# Changing a nanobody against a flatworm complex I subunit

The target is an electron transport chain (ETC) complex I subunit region from Platyhelminthes.

Target sequence: MQAFKKILKALYNRILKVVALMPEEAAYRKHTTAVVQSRLQAVSTIQDINKLEEAIDCGQIEEVIVQAQREYDLARSMLKYKPWEPLIEVAPPKQWKWPI

Starting nanobody (numbered sequentially, not by an antibody scheme): DVQLVESGGGLVQPGGSLRLSCAASGRTSSDDATGWFRQAPGKEREFVVAILGDIPMYDAVSLEGRFTISRDNAKNTVYLQINSLRPEDTAVYYCASDSEDGGDFVDDEETYAYWGQGTLVTVSS

Backbone model:
């Protein structure tokens, strides 16, 4: 149980560091920062794993970890290709959904 | 206590590859983070990559994909594969393992209580 929280904290902190390298006005940076900061606060303050899963509302904790890994990989890829410069057809072929 | 021994360093030509090993002994846990740091001559030691459980946590600056970390739990060993070596990769490479009281940041040296002696990687000019 504690290992999953340690992994999530580490992944969320890595995502925040990657998106901080993007332009401040980039929509992806703004959205991702907000979601990840909210989840990082939840992971840091909620002790009960069931309440934590409810607060994140994205399935079981193992699925949350997989999603965080995918988001981390996406954020690093976006730094390489820089779709905010220019805004072109990046989104429609790739439907990466934040958990809803 | 945990003891860490790095190996696999050496002299290589630019474009070459090396696999560094970090063998751990003593009291270990699958929940421990293992990080790789490097210190080039005249520079401060810098974070390269970490693995926590089976999840790699690469540095954002290492976007080129030249560094790959993996773990063999049966051998209690973490590997760092370095491909397409460049002269700027010349450094002493250290592996480190966190403690049970380690911090939340795998790229922070303060997270790691146990350190190896380092292995030298020299990329010839």

Every structure and effect described here is a prediction, and none rests on a binding measurement.

## Round 1: I55T

With I55T in CDR2, predicted affinity is much lower than for the starting design, the first incumbent. The binder's I55 rests against target I7 and Q69, whereas the variant cannot be placed reliably on the target. Threonine is smaller and more polar, so the site probably benefits from isoleucine's hydrocarbon bulk. The change is dropped.

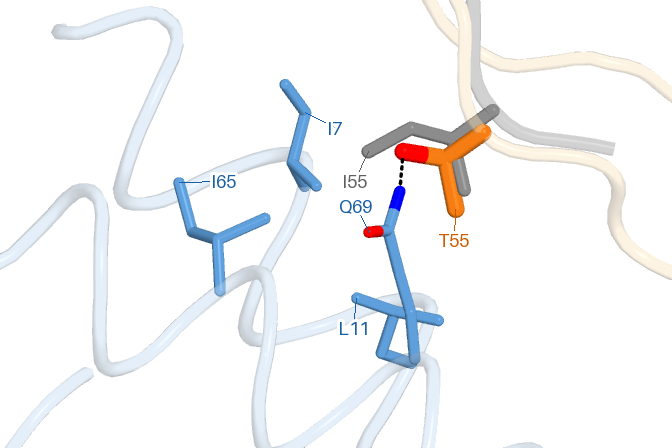
I55T near target I7, L11, I65 and Q69, with the old side chain gray, the new one orange and target residues blue. These views use one predicted model apiece and draw its polar contacts as dashes; only those that persist from model to model count as bonds in the text.

## Round 2: Y58K+D108N

Y58K+D108N is expected to be a much weaker binder, and the incumbent stays. In CDR2, Y58 makes backbone hydrogen bonds to target R14 and Y72 and lies against R76, while D108 in CDR3 has no lasting contact. The variant's binding mode is uncertain. Lysine may be repelled by those arginines, although the two changes cannot be separated.

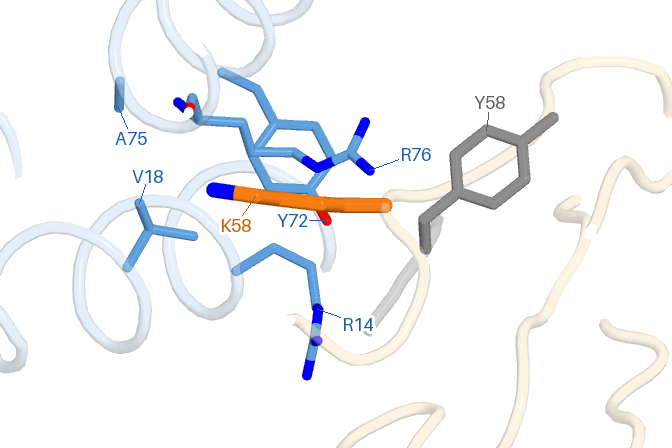
Y58K laid onto the earlier design's pose, near target R14, V18, Y72, A75 and R76.

## Round 3: D32W+Y58I+D104W

Predicted affinity falls sharply with D32W+Y58I+D104W, one change in each CDR. In the incumbent, D32 grazes target K6, Y58 lies against target R76, and D104 meets target K9. No dependable arrangement emerges for the variant. Crowding by the tryptophans and loss of the tyrosine ring are both plausible causes, and nothing is kept.

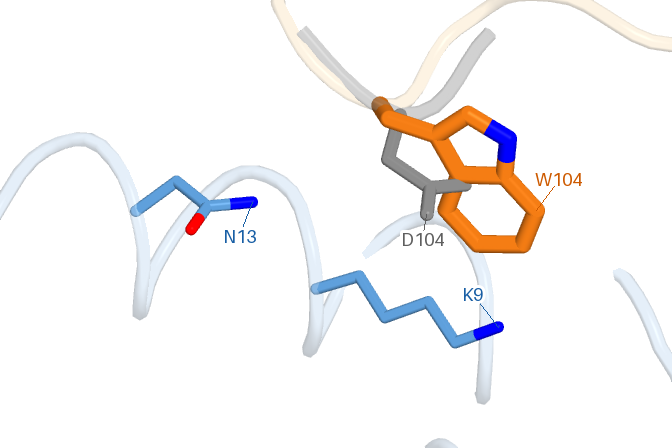
D104W beside target K9 and N13.

## Round 4: S99K+D104T

S99K+D104T, both in CDR3, gives a higher predicted affinity and becomes the incumbent. Where D104 met only target K9, T104 nestles against M1, K6, K9 and A10 and hydrogen-bonds to N13. Threonine's methyl and hydroxyl groups seem suited to this mix of hydrocarbon surface and polar amide. S99 had no persistent contact and K99 only brushes target K6, while binder I55 loses target I7. The contacts point toward T104, but the gain belongs to the pair.

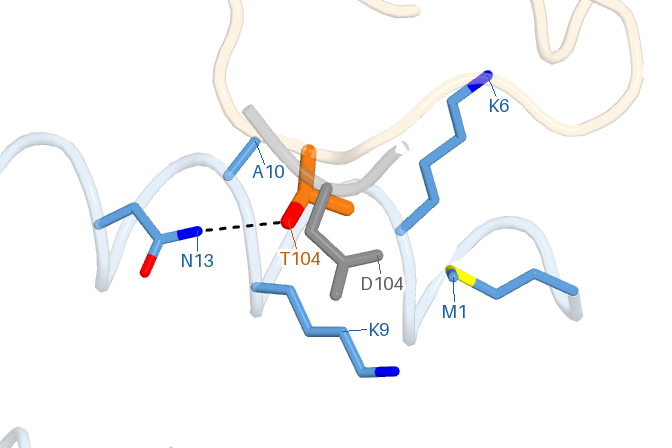
D104T among target M1, K6, K9, A10 and N13.

## Round 5: P56L+Y58F+D59T

The CDR2 changes P56L+Y58F+D59T leave predicted affinity far lower, and are discarded. In the incumbent, P56 skims target Q69 and Y72, and D59 lightly touches target R14 and R76. The variant has no trustworthy placement. It retains a ring at 58 but gives up the tyrosine hydroxyl, a loop-stiffening proline and a negative charge near arginines, any of which could matter.

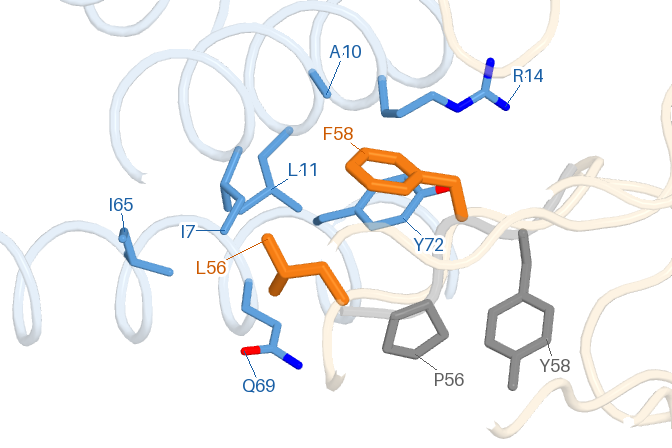
Y58F and P56L laid onto the earlier design's pose, near target I7, A10, L11, R14, I65, Q69 and Y72.

## Round 6: D32Y+A33H+T104D

A much weaker binder is expected from D32Y+A33H+T104D, so the incumbent holds. In CDR1, Y32 loses the slight contact D32 had with target K6, H33 presses on K6 more than alanine did, and D31 parts from target A3. The restored D104 forms a salt bridge with target K9 but gives up M1, K6, A10 and N13. An ion pair may be poor compensation for that broad fit, though the CDR1 changes could also contribute.

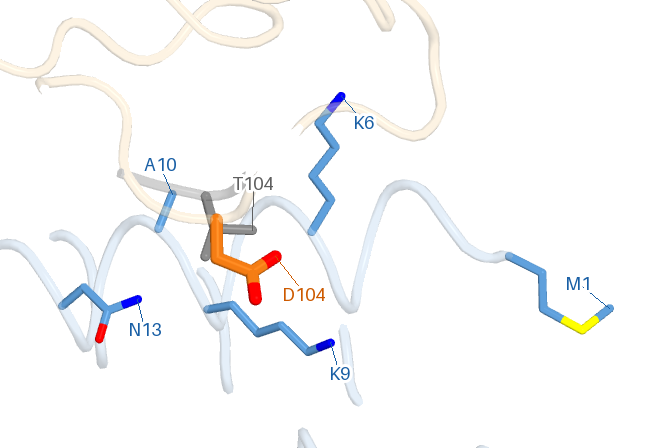
T104D among target M1, K6, K9, A10 and N13.

## Round 7: A33I+L52F+D59I

A33I+L52F+D59I brings a large drop in predicted affinity and is set aside. The incumbent's L52, in CDR2, sits against target K6 and I7, with A33 also just reaching K6. The variant's position on the target is unresolved. Enlarging both residues may overfill the space, and D59I also removes a charge near target R14 and R76.

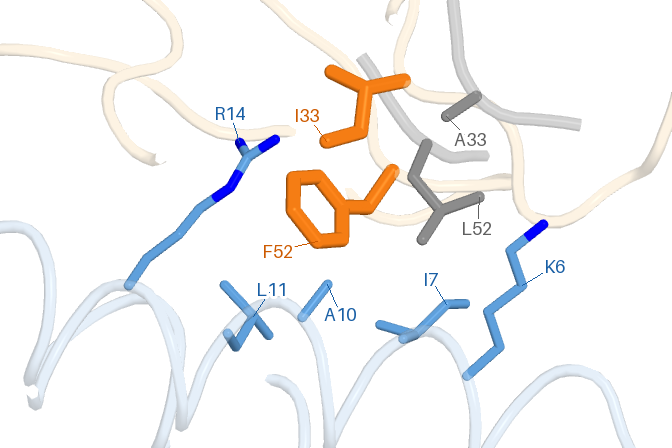
L52F and A33I near target K6, I7, A10, L11 and R14.

## Round 8: D32R

Predicted affinity is about the same with D32R, and the incumbent is retained. Aspartate and arginine alike make only glancing contact with target K6, although binder D31 loses target A3. Tolerance of a charge reversal suggests that this CDR1 side chain contributes little to the interface.

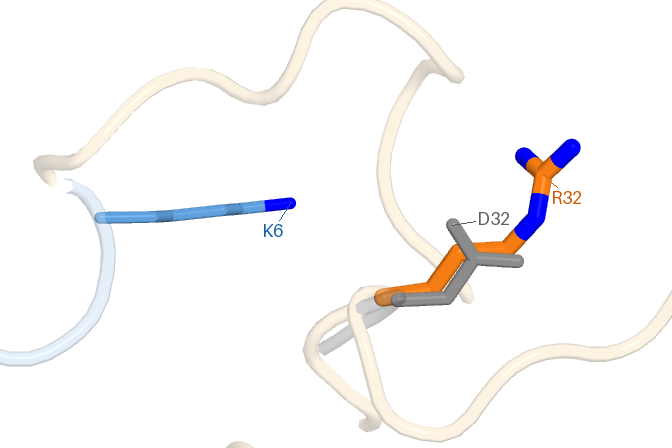
D32R beside target K6.

## Round 9: M57E

M57E, in CDR2, is expected to make a far weaker binder and is not kept. M57 lies across target A10, L11 and R14, while the glutamate variant finds no reliable binding mode. A nearby arginine might seem to invite an acid, but A10 and L11 are nonpolar. Burying a charge against them probably costs more than pairing with R14 could return.

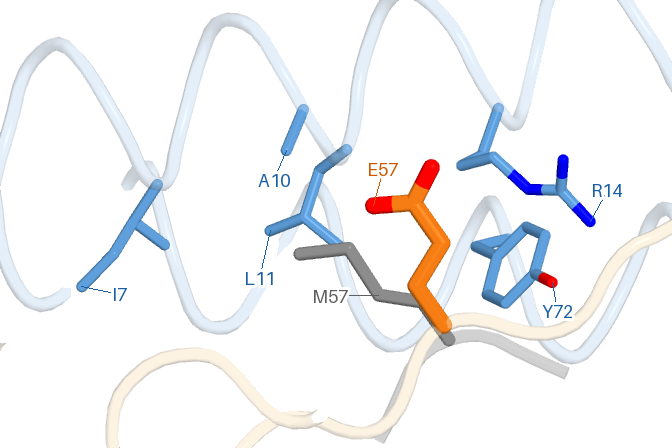
M57E near target I7, A10, L11, R14 and Y72.

## Round 10: K99W

K99W lowers predicted affinity, leaving the incumbent in place. Both side chains only brush target K6, and binder I55 even regains target I7, so the contacts do not explain the decline. Lysine may help the shape or charge balance of CDR3, but that is conjecture.

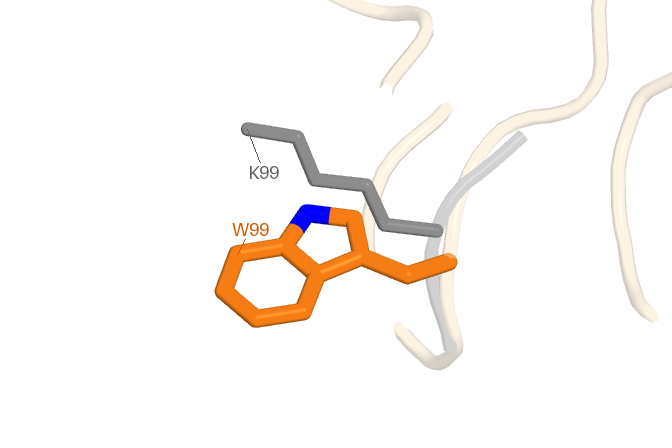
K99W, with no target residue close enough to be drawn.

## Round 11: K99L+T104D

The variant K99L+T104D is expected to be a weaker binder, and neither change is adopted. L99 loses lysine's faint contact with target K6. D104 again exchanges threonine's broad fit and its hydrogen bond to target N13 for contact with K9 alone, including a salt bridge. Binder D31 also loses target A3 and its backbone hydrogen bond to K6. As in round 6, the salt bridge does not rescue the combination.

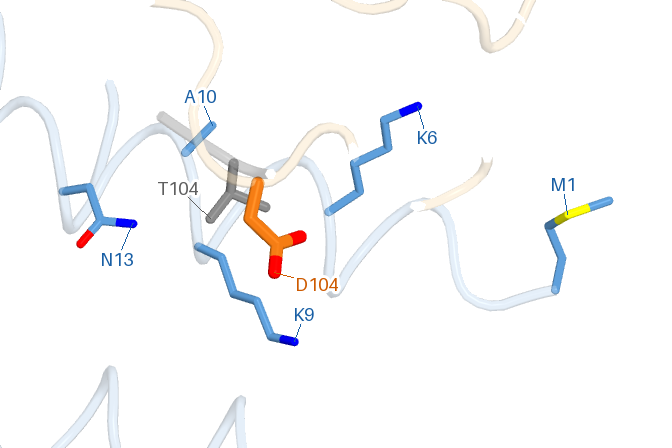
T104D with target M1, K6, K9, A10 and N13.

## Round 12: D32R+P56R+F105D

Predicted affinity is higher for D32R+P56R+F105D, the new incumbent. In CDR3, F105 leaned on target N13, whereas D105 hydrogen-bonds to it, a natural pairing of carboxylate and amide. R32 still grazes target K6, and R56 skims Y72 but no longer Q69. Framework residue L63 gains target R76 and L79, while binder D31 loses target A3 and binder M57 loses target L11. Since D32R alone made little difference, the other changes are likelier contributors, but neither is isolated.

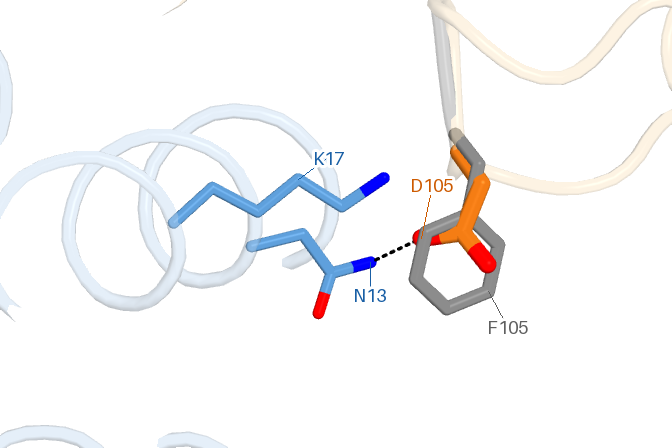
F105D beside target N13 and K17.

## Round 13: A33G+L52I

With A33G+L52I, predicted affinity is lower, and the incumbent stands. G33 remains at the fringe of target K6, and I52 meets K6 and I7 as leucine did. Binder I55 and M57 recover target I7 and L11, respectively, while binder L63 loses target R76. These shifts offer no clear explanation. Glycine's flexibility or isoleucine's branching near the backbone may unsettle the loops.

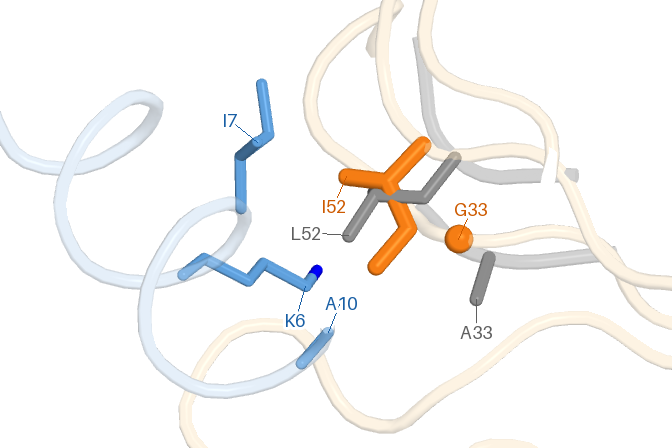
L52I and A33G near target K6, I7 and A10.

## Round 14: Y58D+T104Y

Y58D+T104Y is expected to be a much weaker binder and goes no further. D58 keeps the backbone hydrogen bonds to target R14 and Y72, and replaces the ring's contact with R76 by a salt bridge. Y104 touches target K9, A10 and N13 but loses K6 and the hydrogen bond to N13.

Elsewhere, binder M57 gains target L11, binder V61 gains target L79, and binder D105 pairs with target K17. However, the framework loses the backbone hydrogen bond from S62 to target R76, and L63 leaves target R76 and L79. The new ion pairs appear insufficient to offset the altered fit.

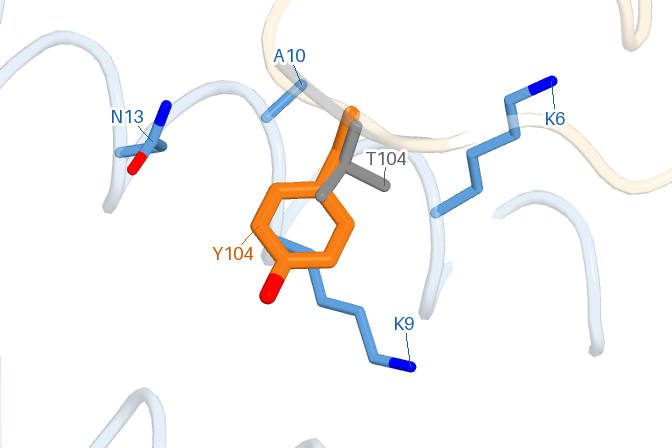
T104Y among target K6, K9, A10 and N13.

## Round 15: A33T

A33T raises predicted affinity and is carried into the incumbent. Like alanine, T33 makes only marginal contact with target K6. The differences appear in CDR3, where D101 gains a hydrogen bond to the backbone of target M1 and T104 also meets M1. This CDR1 change probably acts indirectly, with a slightly larger side chain helping to position the neighboring loop.

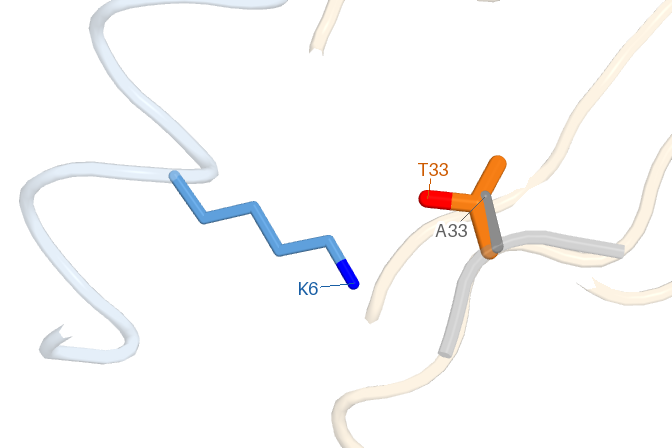
A33T beside target K6.

## Round 16: D107E

Predicted affinity is far lower after D107E, in CDR3, so aspartate stays. E107 preserves the salt bridges with target R14 and K17 and adds side-chain packing against R14. Yet binder S62 loses its backbone hydrogen bond to target R76, and binder L63 loses target K80. The extra methylene may shift the nanobody enough to loosen these framework contacts. Conserving charge does not necessarily conserve geometry.

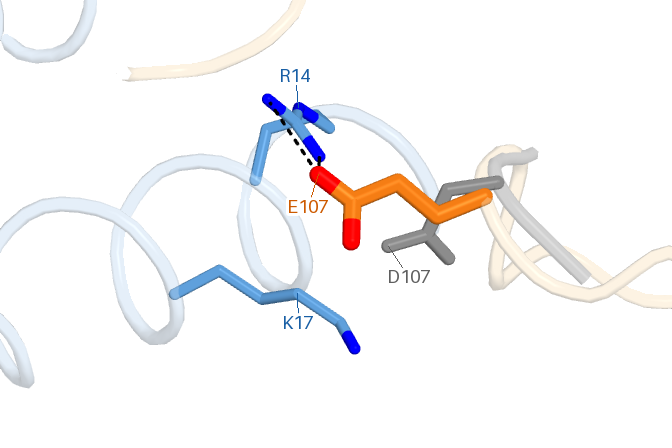
D107E beside target R14 and K17.

## Round 17: I55V+Y58K

I55V+Y58K yields what is expected to be a much weaker binder, and the incumbent is unchanged. Its I55 now rests on target L11, with Y58 still against target R76, but the variant cannot be positioned with confidence. Valine shortens the hydrophobic side chain and lysine brings positive charge toward arginines. Both echo earlier rounds, and either could be responsible.

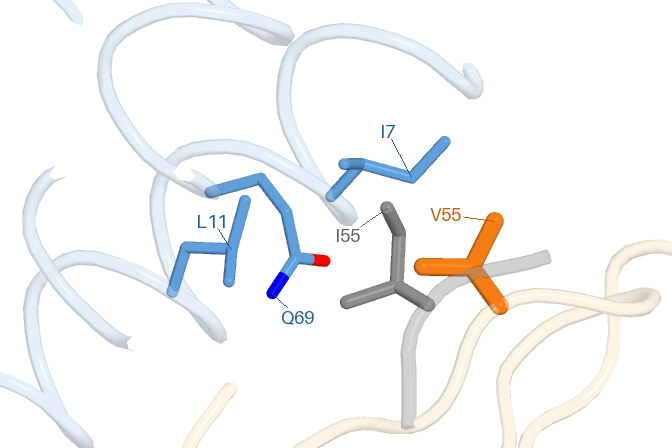
I55V laid onto the earlier design's pose, near target I7, L11 and Q69.

## Round 18: T104A+D105N

T104A+D105N greatly reduces predicted affinity, and both changes are dropped. A104 retains only target K9, losing M1, K6, A10 and both the backbone and side-chain hydrogen bonds to N13. N105 still hydrogen-bonds to target N13, though without a negative charge. Binder S62 and L63 also lose target R76, and L63 leaves target L79. The contacts implicate the smaller residue at 104 without excluding a role for 105.

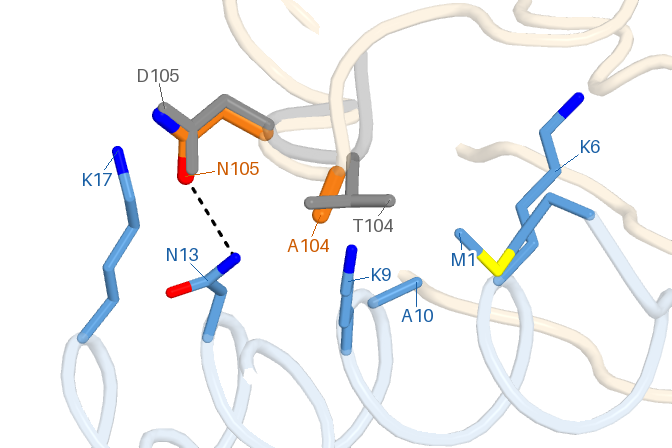
T104A and D105N among target M1, K6, K9, A10, N13 and K17.

## The resulting design

The best design overall comes from round 15 and carries D32R+A33T+P56R+S99K+D104T+F105D. Its predicted affinity is much higher than that of the starting nanobody, and its interface is modelled with confidence.

Final sequence: DVQLVESGGGLVQPGGSLRLSCAASGRTSSDRTTGWFRQAPGKEREFVVAILGDIRMYDAVSLEGRFTISRDNAKNTVYLQINSLRPEDTAVYYCASDKEDGGTDVDDEETYAYWGQGTLVTVSS

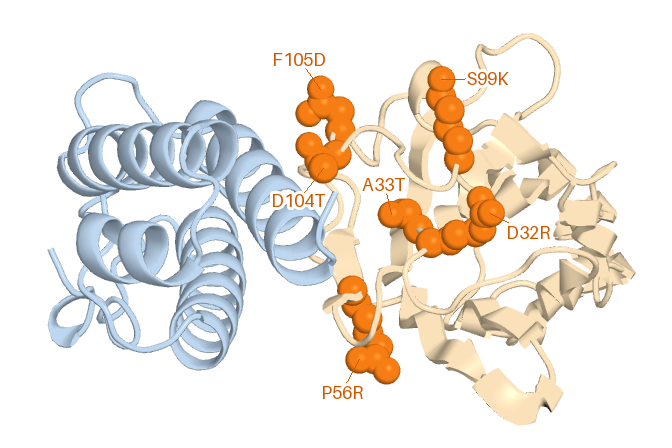
The whole final complex, with the target pale blue, the binder pale orange and side chains that differ from the start as orange spheres.

## What this target wants from a binder

The predictions favor a binder that fits both the nonpolar patches and the basic side chains of the target's helices. In CDR2, that means hydrophobic L52 against target K6 and I7, I55 against L11, and M57 against A10 and R14. They also favor Y58, which lies against target R76 and makes backbone hydrogen bonds to R14 and Y72, although it is never changed alone.

In CDR3, the favored pattern is a compact threonine at 104, reaching target M1, K6, K9, A10 and N13, surrounded by aspartates. Binder D98 pairs with target K6, D101 hydrogen-bonds to M1, D105 to N13, and D107 bridges R14 and K17. Framework residues extend the interface, with A60 against target K17 and V18, the S62 backbone bonded to R76, and L63 against R76, L79 and K80. In CDR1, the D31 backbone holds target K6. T33 and K99 seem to help indirectly, while position 32 accepts either charge.

The single changes argue against a smaller polar residue at 55, an acid at 57, tryptophan at 99 and a longer acid at 107. The combinations suggest caution in replacing Y58 or T104. On this lysine- and arginine-rich surface, the predictions favor negative charge only where it preserves the surrounding fit.